The starting design was an antibody Fv that sat against a largely helical face of a bacterial plasmid stabilization system protein, held almost entirely by its heavy chain.

Target: MHNIFYTPQAQKDLADIRDFIEKNDPEIAIKVIETIFFYINNLSLFPHIGKQSNSQLWCREIIEPTFRYRIIYEYDGTHVRVVAIFKYKNM

Starting design: VH: QVQLVQSGPEVKKPGASVKVSCKASGYTFNDHIISWVRQAPGQGLEWLGWIRPVYDKPNYAQKFQGRVTMTTDTSTSTASMELRSLRSDDTAVYYCARQRLIVLDISPLSYTKALDPWGQGTLVTVSS VL: DIQMTQSPVSLSASVGDRVTITCRASQSIGKNLNWYQQKPGRAPKLLIYYASRLHTGGPSRFSGRGSETEFSLTISSLQPEDFATYYCQQLTETTSTFGQGTKLEIK

All structures and effects on binding here were computed, not measured. Numbering is sequential along each chain; antibody residues are marked heavy or light, and the rest belong to the target.

In CDR-H1, heavy Asp31 hydrogen-bonded to Tyr39 and Thr66, despite the nearby negative charge of Glu64. CDR-H2 covered Asn42, Leu45 and Phe46. The long CDR-H3 laid aliphatic side chains across Leu14, Ile33 and Phe37, while heavy Arg100 formed a salt bridge with Glu34. In CDR-L3, light Glu93 rested on Met1. Each design was made from the template, meaning the best design up to that point.

As far as predicted binding went, heavy Asp31Pro with heavy Arg100Thr was severely detrimental. No reliable pose emerged. Proline cannot make the aspartate's hydrogen bonds, nor threonine the salt bridge to Glu34, so two polar anchors had probably gone at once.

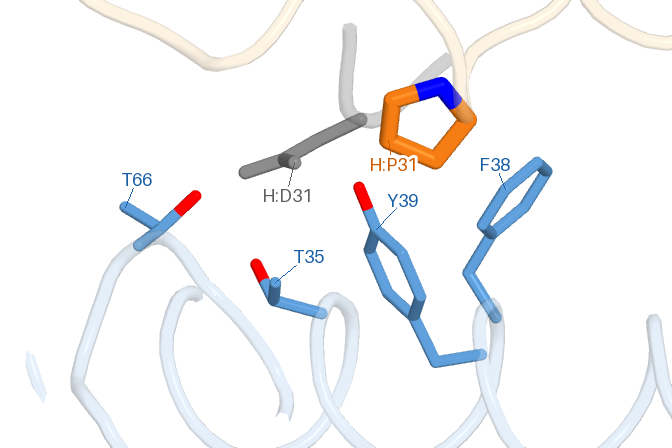
Heavy Asp31Pro, old side chain gray and new orange, with target Thr35, Phe38, Tyr39 and Thr66 in blue. These views use one predicted model apiece and draw its polar contacts as dashes; the text goes by what most predictions agree on, which may be fewer bonds.

The design with heavy Tyr55Gln, heavy Leu109Gly and light Glu93Ile was predicted to bind far worse. The tyrosine had engaged Asn42 and Phe46, the leucine Tyr6, Leu14 and Phe37, and the glutamate Met1. The variant could not be placed with confidence, plausibly because two heavy loops had lost packing surface.

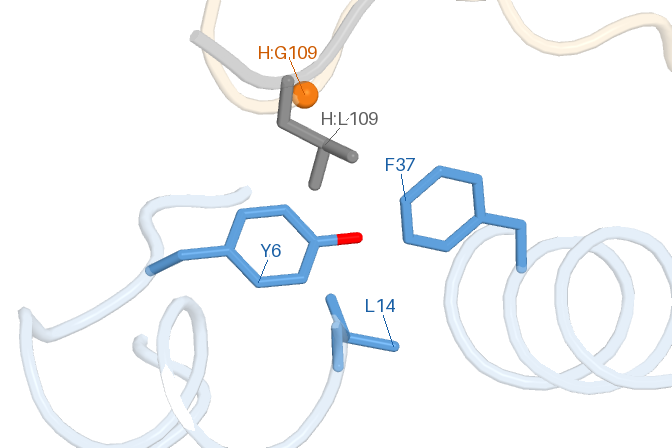
Heavy Leu109Gly, laid onto the template's pose, with target Tyr6, Leu14 and Phe37.

Against the target, heavy Asp31Phe with heavy Tyr111Thr performed far worse than the template in the calculation. Again the pose was uncertain. Phenylalanine has no polar group to offer Tyr39 or Thr66, and threonine lacks the ring that had leaned on Asn41; either could have mattered.

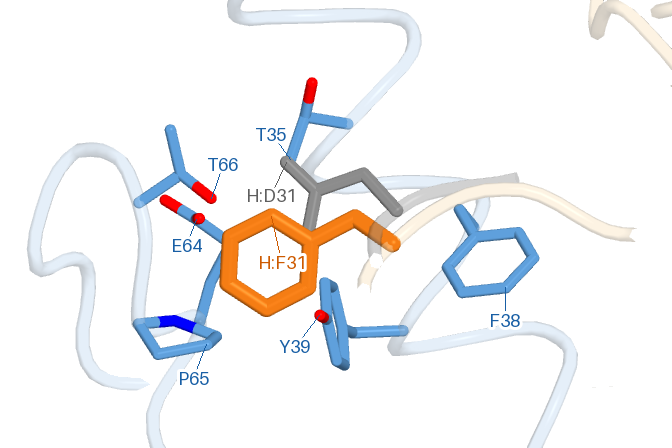
Heavy Asp31Phe, superposed on the template's pose, with target Tyr39, Glu64 and Thr66.

Between the template and a design carrying heavy Thr28Asn and heavy Asp31Trp, the better predicted binder was the template, by far. The variant found no convincing orientation. Since the threonine had only grazed Thr66, the likelier cause was a bulky indole replacing the small, hydrogen-bonded aspartate.

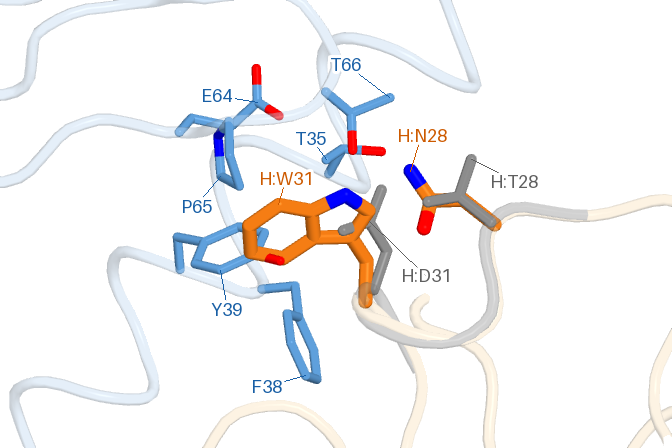
Heavy Asp31Trp and Thr28Asn, laid onto the template's pose, with target Tyr39, Glu64 and Thr66.

Introduced together, heavy Arg52Leu and light Glu93Asp gave a greatly improved predicted affinity, and this design became the template. The arginine, in CDR-H2, had hydrogen-bonded to Asn42. Leucine gave up that bond but stayed against Asn42 and also met Phe38 and Phe46, suggesting that this aromatic patch preferred a nonpolar partner. Light Asp93 remained on Met1, and the backbone of heavy Val103 gained a hydrogen bond to Glu34. The contacts pointed toward the leucine, though neither change was tested alone.

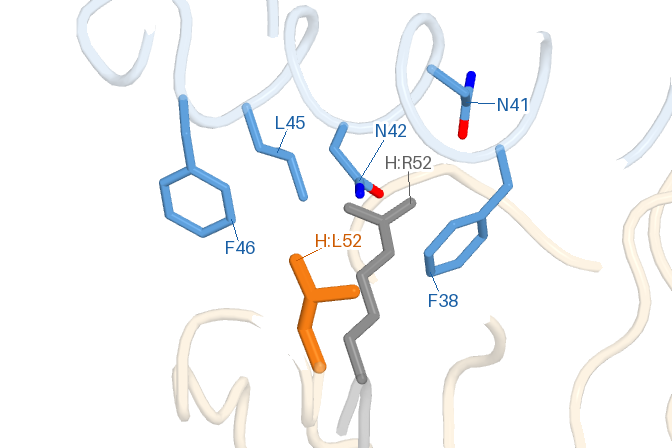
Heavy Arg52Leu with target Phe38, Asn42 and Phe46.

For modelled binding, heavy Asn30Asp with heavy Tyr111Ser was detrimental. Heavy position 30 only brushed Phe38 and Tyr39, before and after. The tyrosine, however, had both packed against Asn41 and hydrogen-bonded to it, whereas serine merely skimmed Phe37, presumably too short to take its place.

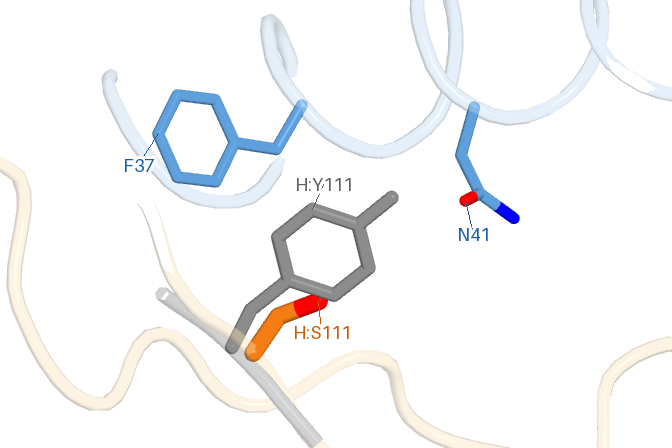
Heavy Tyr111Ser with target Phe37 and Asn41.

The heavy Asp31Ser and Ile33Pro design was expected to bind much worse. The aspartate had held Tyr39 and Thr66, and the isoleucine had lain at the edge of Phe38. With no trustworthy pose the cause stayed open, but serine may have missed those hydrogen bonds while proline distorted CDR-H1.

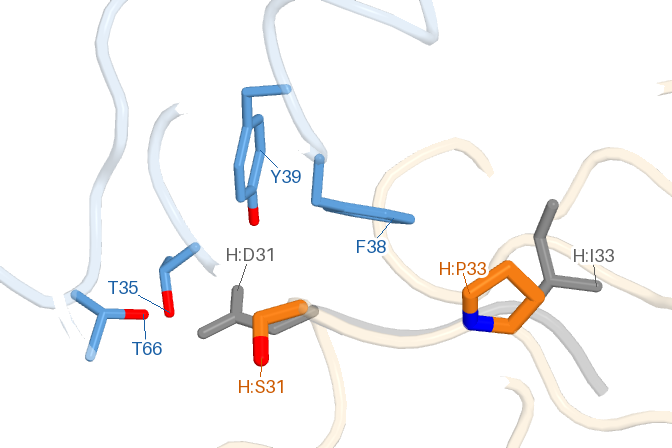
Heavy Asp31Ser and Ile33Pro with target Phe38, Tyr39 and Thr66.

Heavy Leu101Phe with heavy Leu109Tyr performed worse than the template in the prediction. The phenylalanine added Phe38 to the leucine's contacts with Phe37 and Asn41, and the tyrosine kept Tyr6 and Phe37. Yet heavy Tyr111 lost its packing against Asn41, so the larger rings may have crowded CDR-H3.

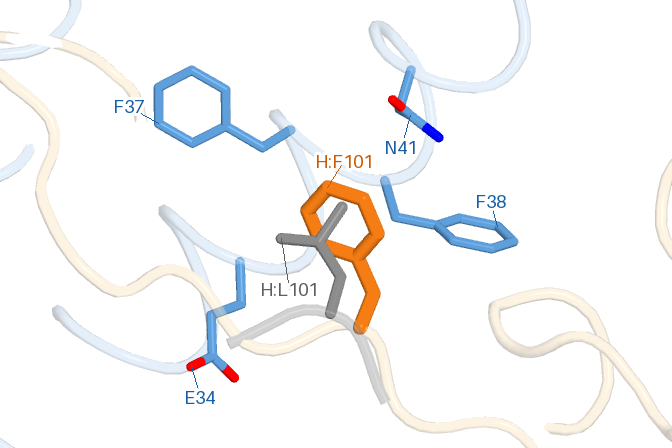
Heavy Leu101Phe with target Phe37, Phe38 and Asn41.

Of the template and the design with heavy Lys57Tyr and Lys113Arg, the better computed binder was the new design, which became the template. In CDR-H2, the lysine had lain on Phe46 alone, while tyrosine covered Leu45 as well, a sensible match for two hydrophobic side chains. The neighbours adjusted: heavy Tyr55 picked up Phe46, heavy Leu52 let go of it, and heavy Trp50 left Leu45. Heavy position 113 traded a hydrogen bond to Asn41 for a faint touch, making the tyrosine the likelier source of the gain.

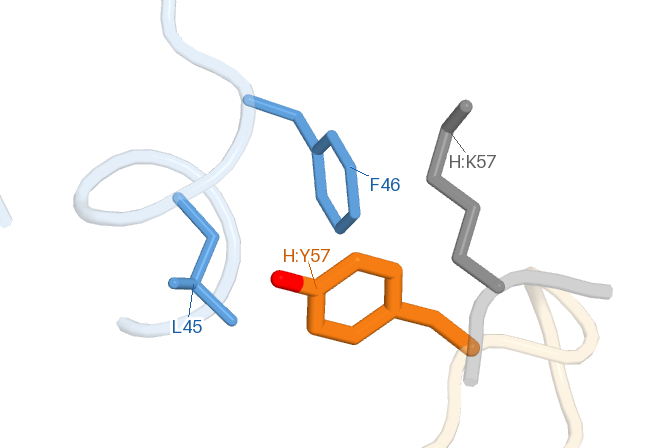
Heavy Lys57Tyr with target Leu45 and Phe46.

Put into this template, heavy Asp31Ser and Tyr57Gly gave a badly compromised predicted affinity. Serine hovered near Tyr39 and Thr66 without bonding to either, and glycine left nothing to cover Leu45 and Phe46. The backbone bond from heavy Val103 to Glu34 also disappeared. Both changes probably contributed.

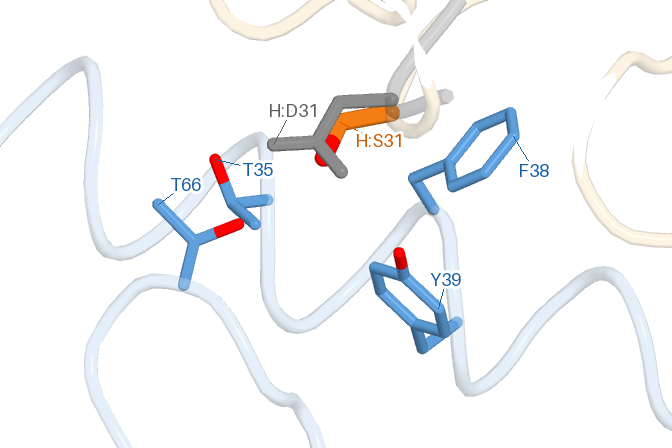
Heavy Asp31Ser with target Thr35, Phe38, Tyr39 and Thr66.

As far as computed binding went, the combination of heavy Ile33Leu, heavy Pro108Glu and light Asp93Glu was beneficial, and all three were carried forward. Leucine settled onto Phe38, which isoleucine had scarcely reached, perhaps because it branches farther from the backbone. Heavy position 108 had no consistent target contact either way, and light position 93, back to its original glutamate, stayed on Met1. Elsewhere, the heavy Asn30 backbone gained a hydrogen bond to Tyr39, heavy Leu109 reached Gln11 and heavy Tyr111 met Phe37, while heavy Leu101 lost Asn41. The benefit could not be assigned to one change.

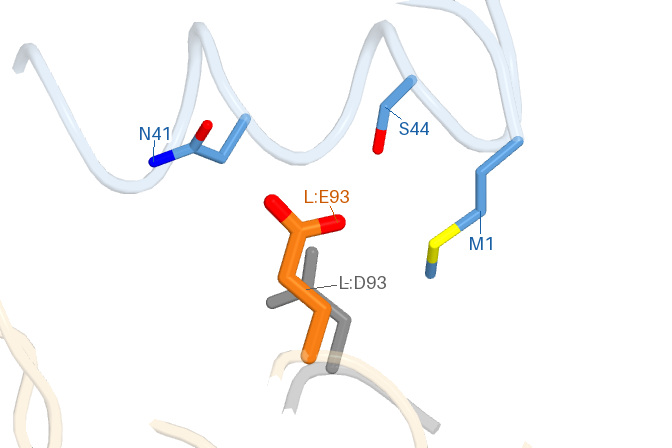
Light Asp93Glu with target Met1, Asn41 and Ser44.

The heavy Asp31Val and Tyr111Phe design bound far worse, according to the prediction. Valine still packed against Tyr39 and added Thr35, and phenylalanine lay against Asn41 rather than Phe37, but the side-chain hydrogen bonds to Tyr39, Thr66 and Asn41 were gone. So were the backbone bonds from heavy Asn30 and heavy Val103, and a contact between heavy Val54 and Tyr39. Similar bulk apparently could not substitute for the polar groups.

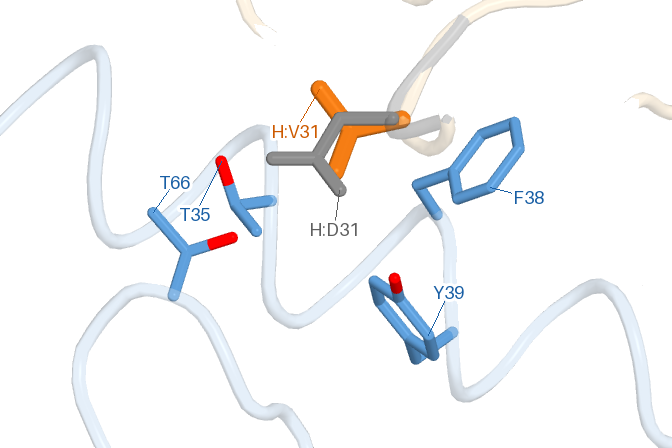
Heavy Asp31Val with target Thr35, Tyr39 and Thr66.

Tried again in this newer background, heavy Leu101Phe with heavy Leu109Tyr was modelled to perform worse than the template. Both rings kept the leucines' partners, with phenylalanine adding Phe38 and Asn41 and tyrosine adding Leu14, but the heavy Asn30 backbone bond to Tyr39 was lost. As before, extra contact came with a loss elsewhere, hinting that the added bulk disturbed the seating.

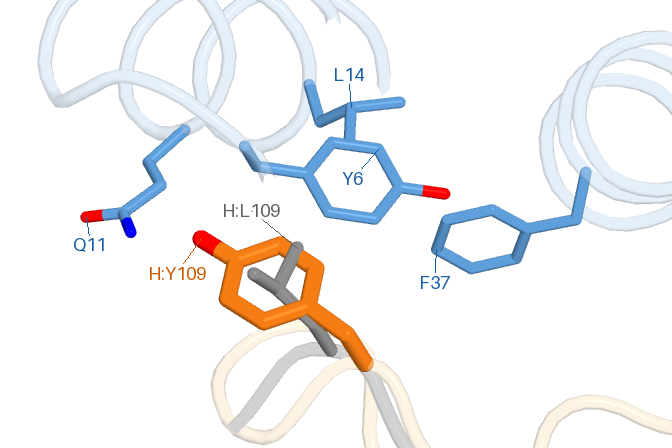
Heavy Leu109Tyr with target Tyr6, Gln11, Leu14 and Phe37.

Between the template and the design with heavy Asn30Leu and Arg113Tyr, neither was the clearly better predicted binder, and the template stayed. Heavy position 30 bonded to Tyr39 through its backbone, which leucine preserved, and heavy position 113 remained at the fringe of Asn41. Heavy Ile106 gained a contact with Ala15, to no evident benefit.

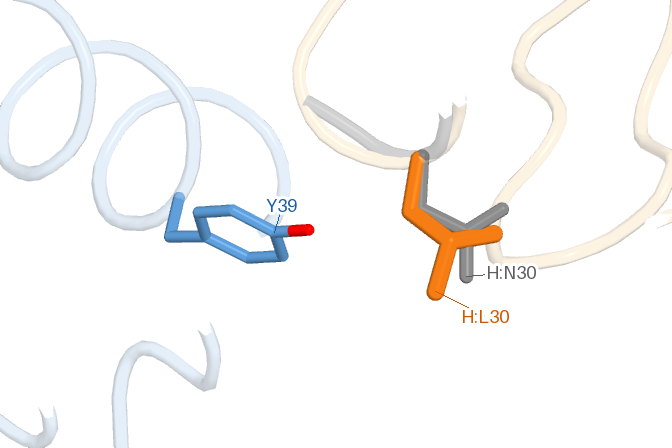
Heavy Asn30Leu with target Tyr39.

Introduced into CDR-H3, heavy Ile106Val and Leu109Asn left predicted affinity roughly conserved, and the template was kept. Valine retained the isoleucine's contacts with Leu14, Arg18 and Ile33. Asparagine lost Gln11 but still lay against Tyr6 and Phe37, suggesting that moderate size mattered more there than strict hydrophobicity.

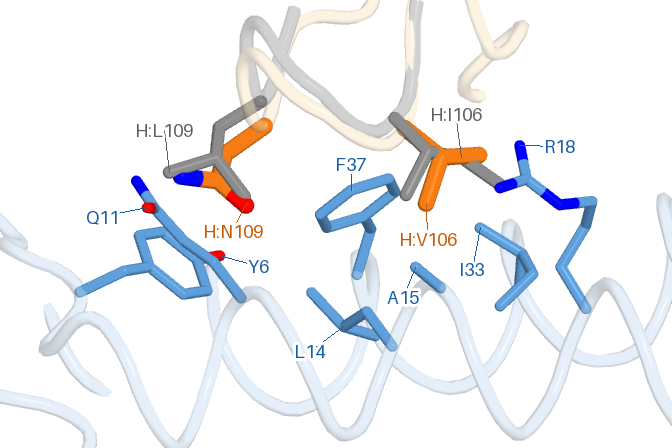
Heavy Ile106Val and Leu109Asn with target Tyr6, Leu14, Arg18, Ile33 and Phe37.

The best design overall therefore carried heavy Ile33Leu, Arg52Leu, Lys57Tyr, Pro108Glu and Lys113Arg, with the light chain back at its starting sequence. Its interface was confidently modelled, and it was predicted to bind far better than the start.

Final design: VH: QVQLVQSGPEVKKPGASVKVSCKASGYTFNDHLISWVRQAPGQGLEWLGWILPVYDYPNYAQKFQGRVTMTTDTSTSTASMELRSLRSDDTAVYYCARQRLIVLDISELSYTRALDPWGQGTLVTVSS VL: DIQMTQSPVSLSASVGDRVTITCRASQSIGKNLNWYQQKPGRAPKLLIYYASRLHTGGPSRFSGRGSETEFSLTISSLQPEDFATYYCQQLTETTSTFGQGTKLEIK

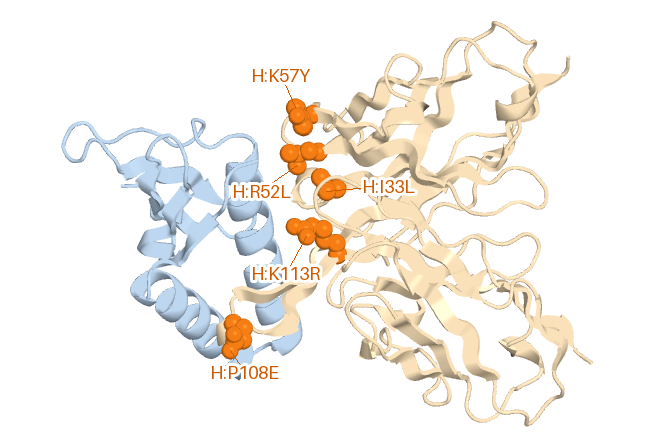
The final complex, target pale blue and binder pale orange, with side chains that differ from the start as orange spheres.

The predictions favored nonpolar and aromatic cover over the target's Phe38, Leu45 and Phe46, supplied by leucines at heavy 33 and 52 and tyrosines at heavy 55 and 57. Along Leu14, Ile33 and Phe37 they favored medium-sized aliphatic side chains at heavy 101, 103, 106 and 109, though valine at heavy 106 and asparagine at heavy 109 were tolerated together. They also favored keeping the polar anchors: heavy Arg100 on Glu34, heavy Tyr111 on Asn41 and, above all, heavy Asp31 on Tyr39 and Thr66. Every design that replaced this aspartate fared far worse, although each carried a second change. The side chains at heavy 30 and 113 appeared more forgiving, and either acidic residue served at light 93. The moves to avoid, by these predictions, were trading the anchors' hydrogen bonds for hydrophobic bulk, cutting packing residues back to glycine, and enlarging heavy 101 and 109 together into aromatic rings.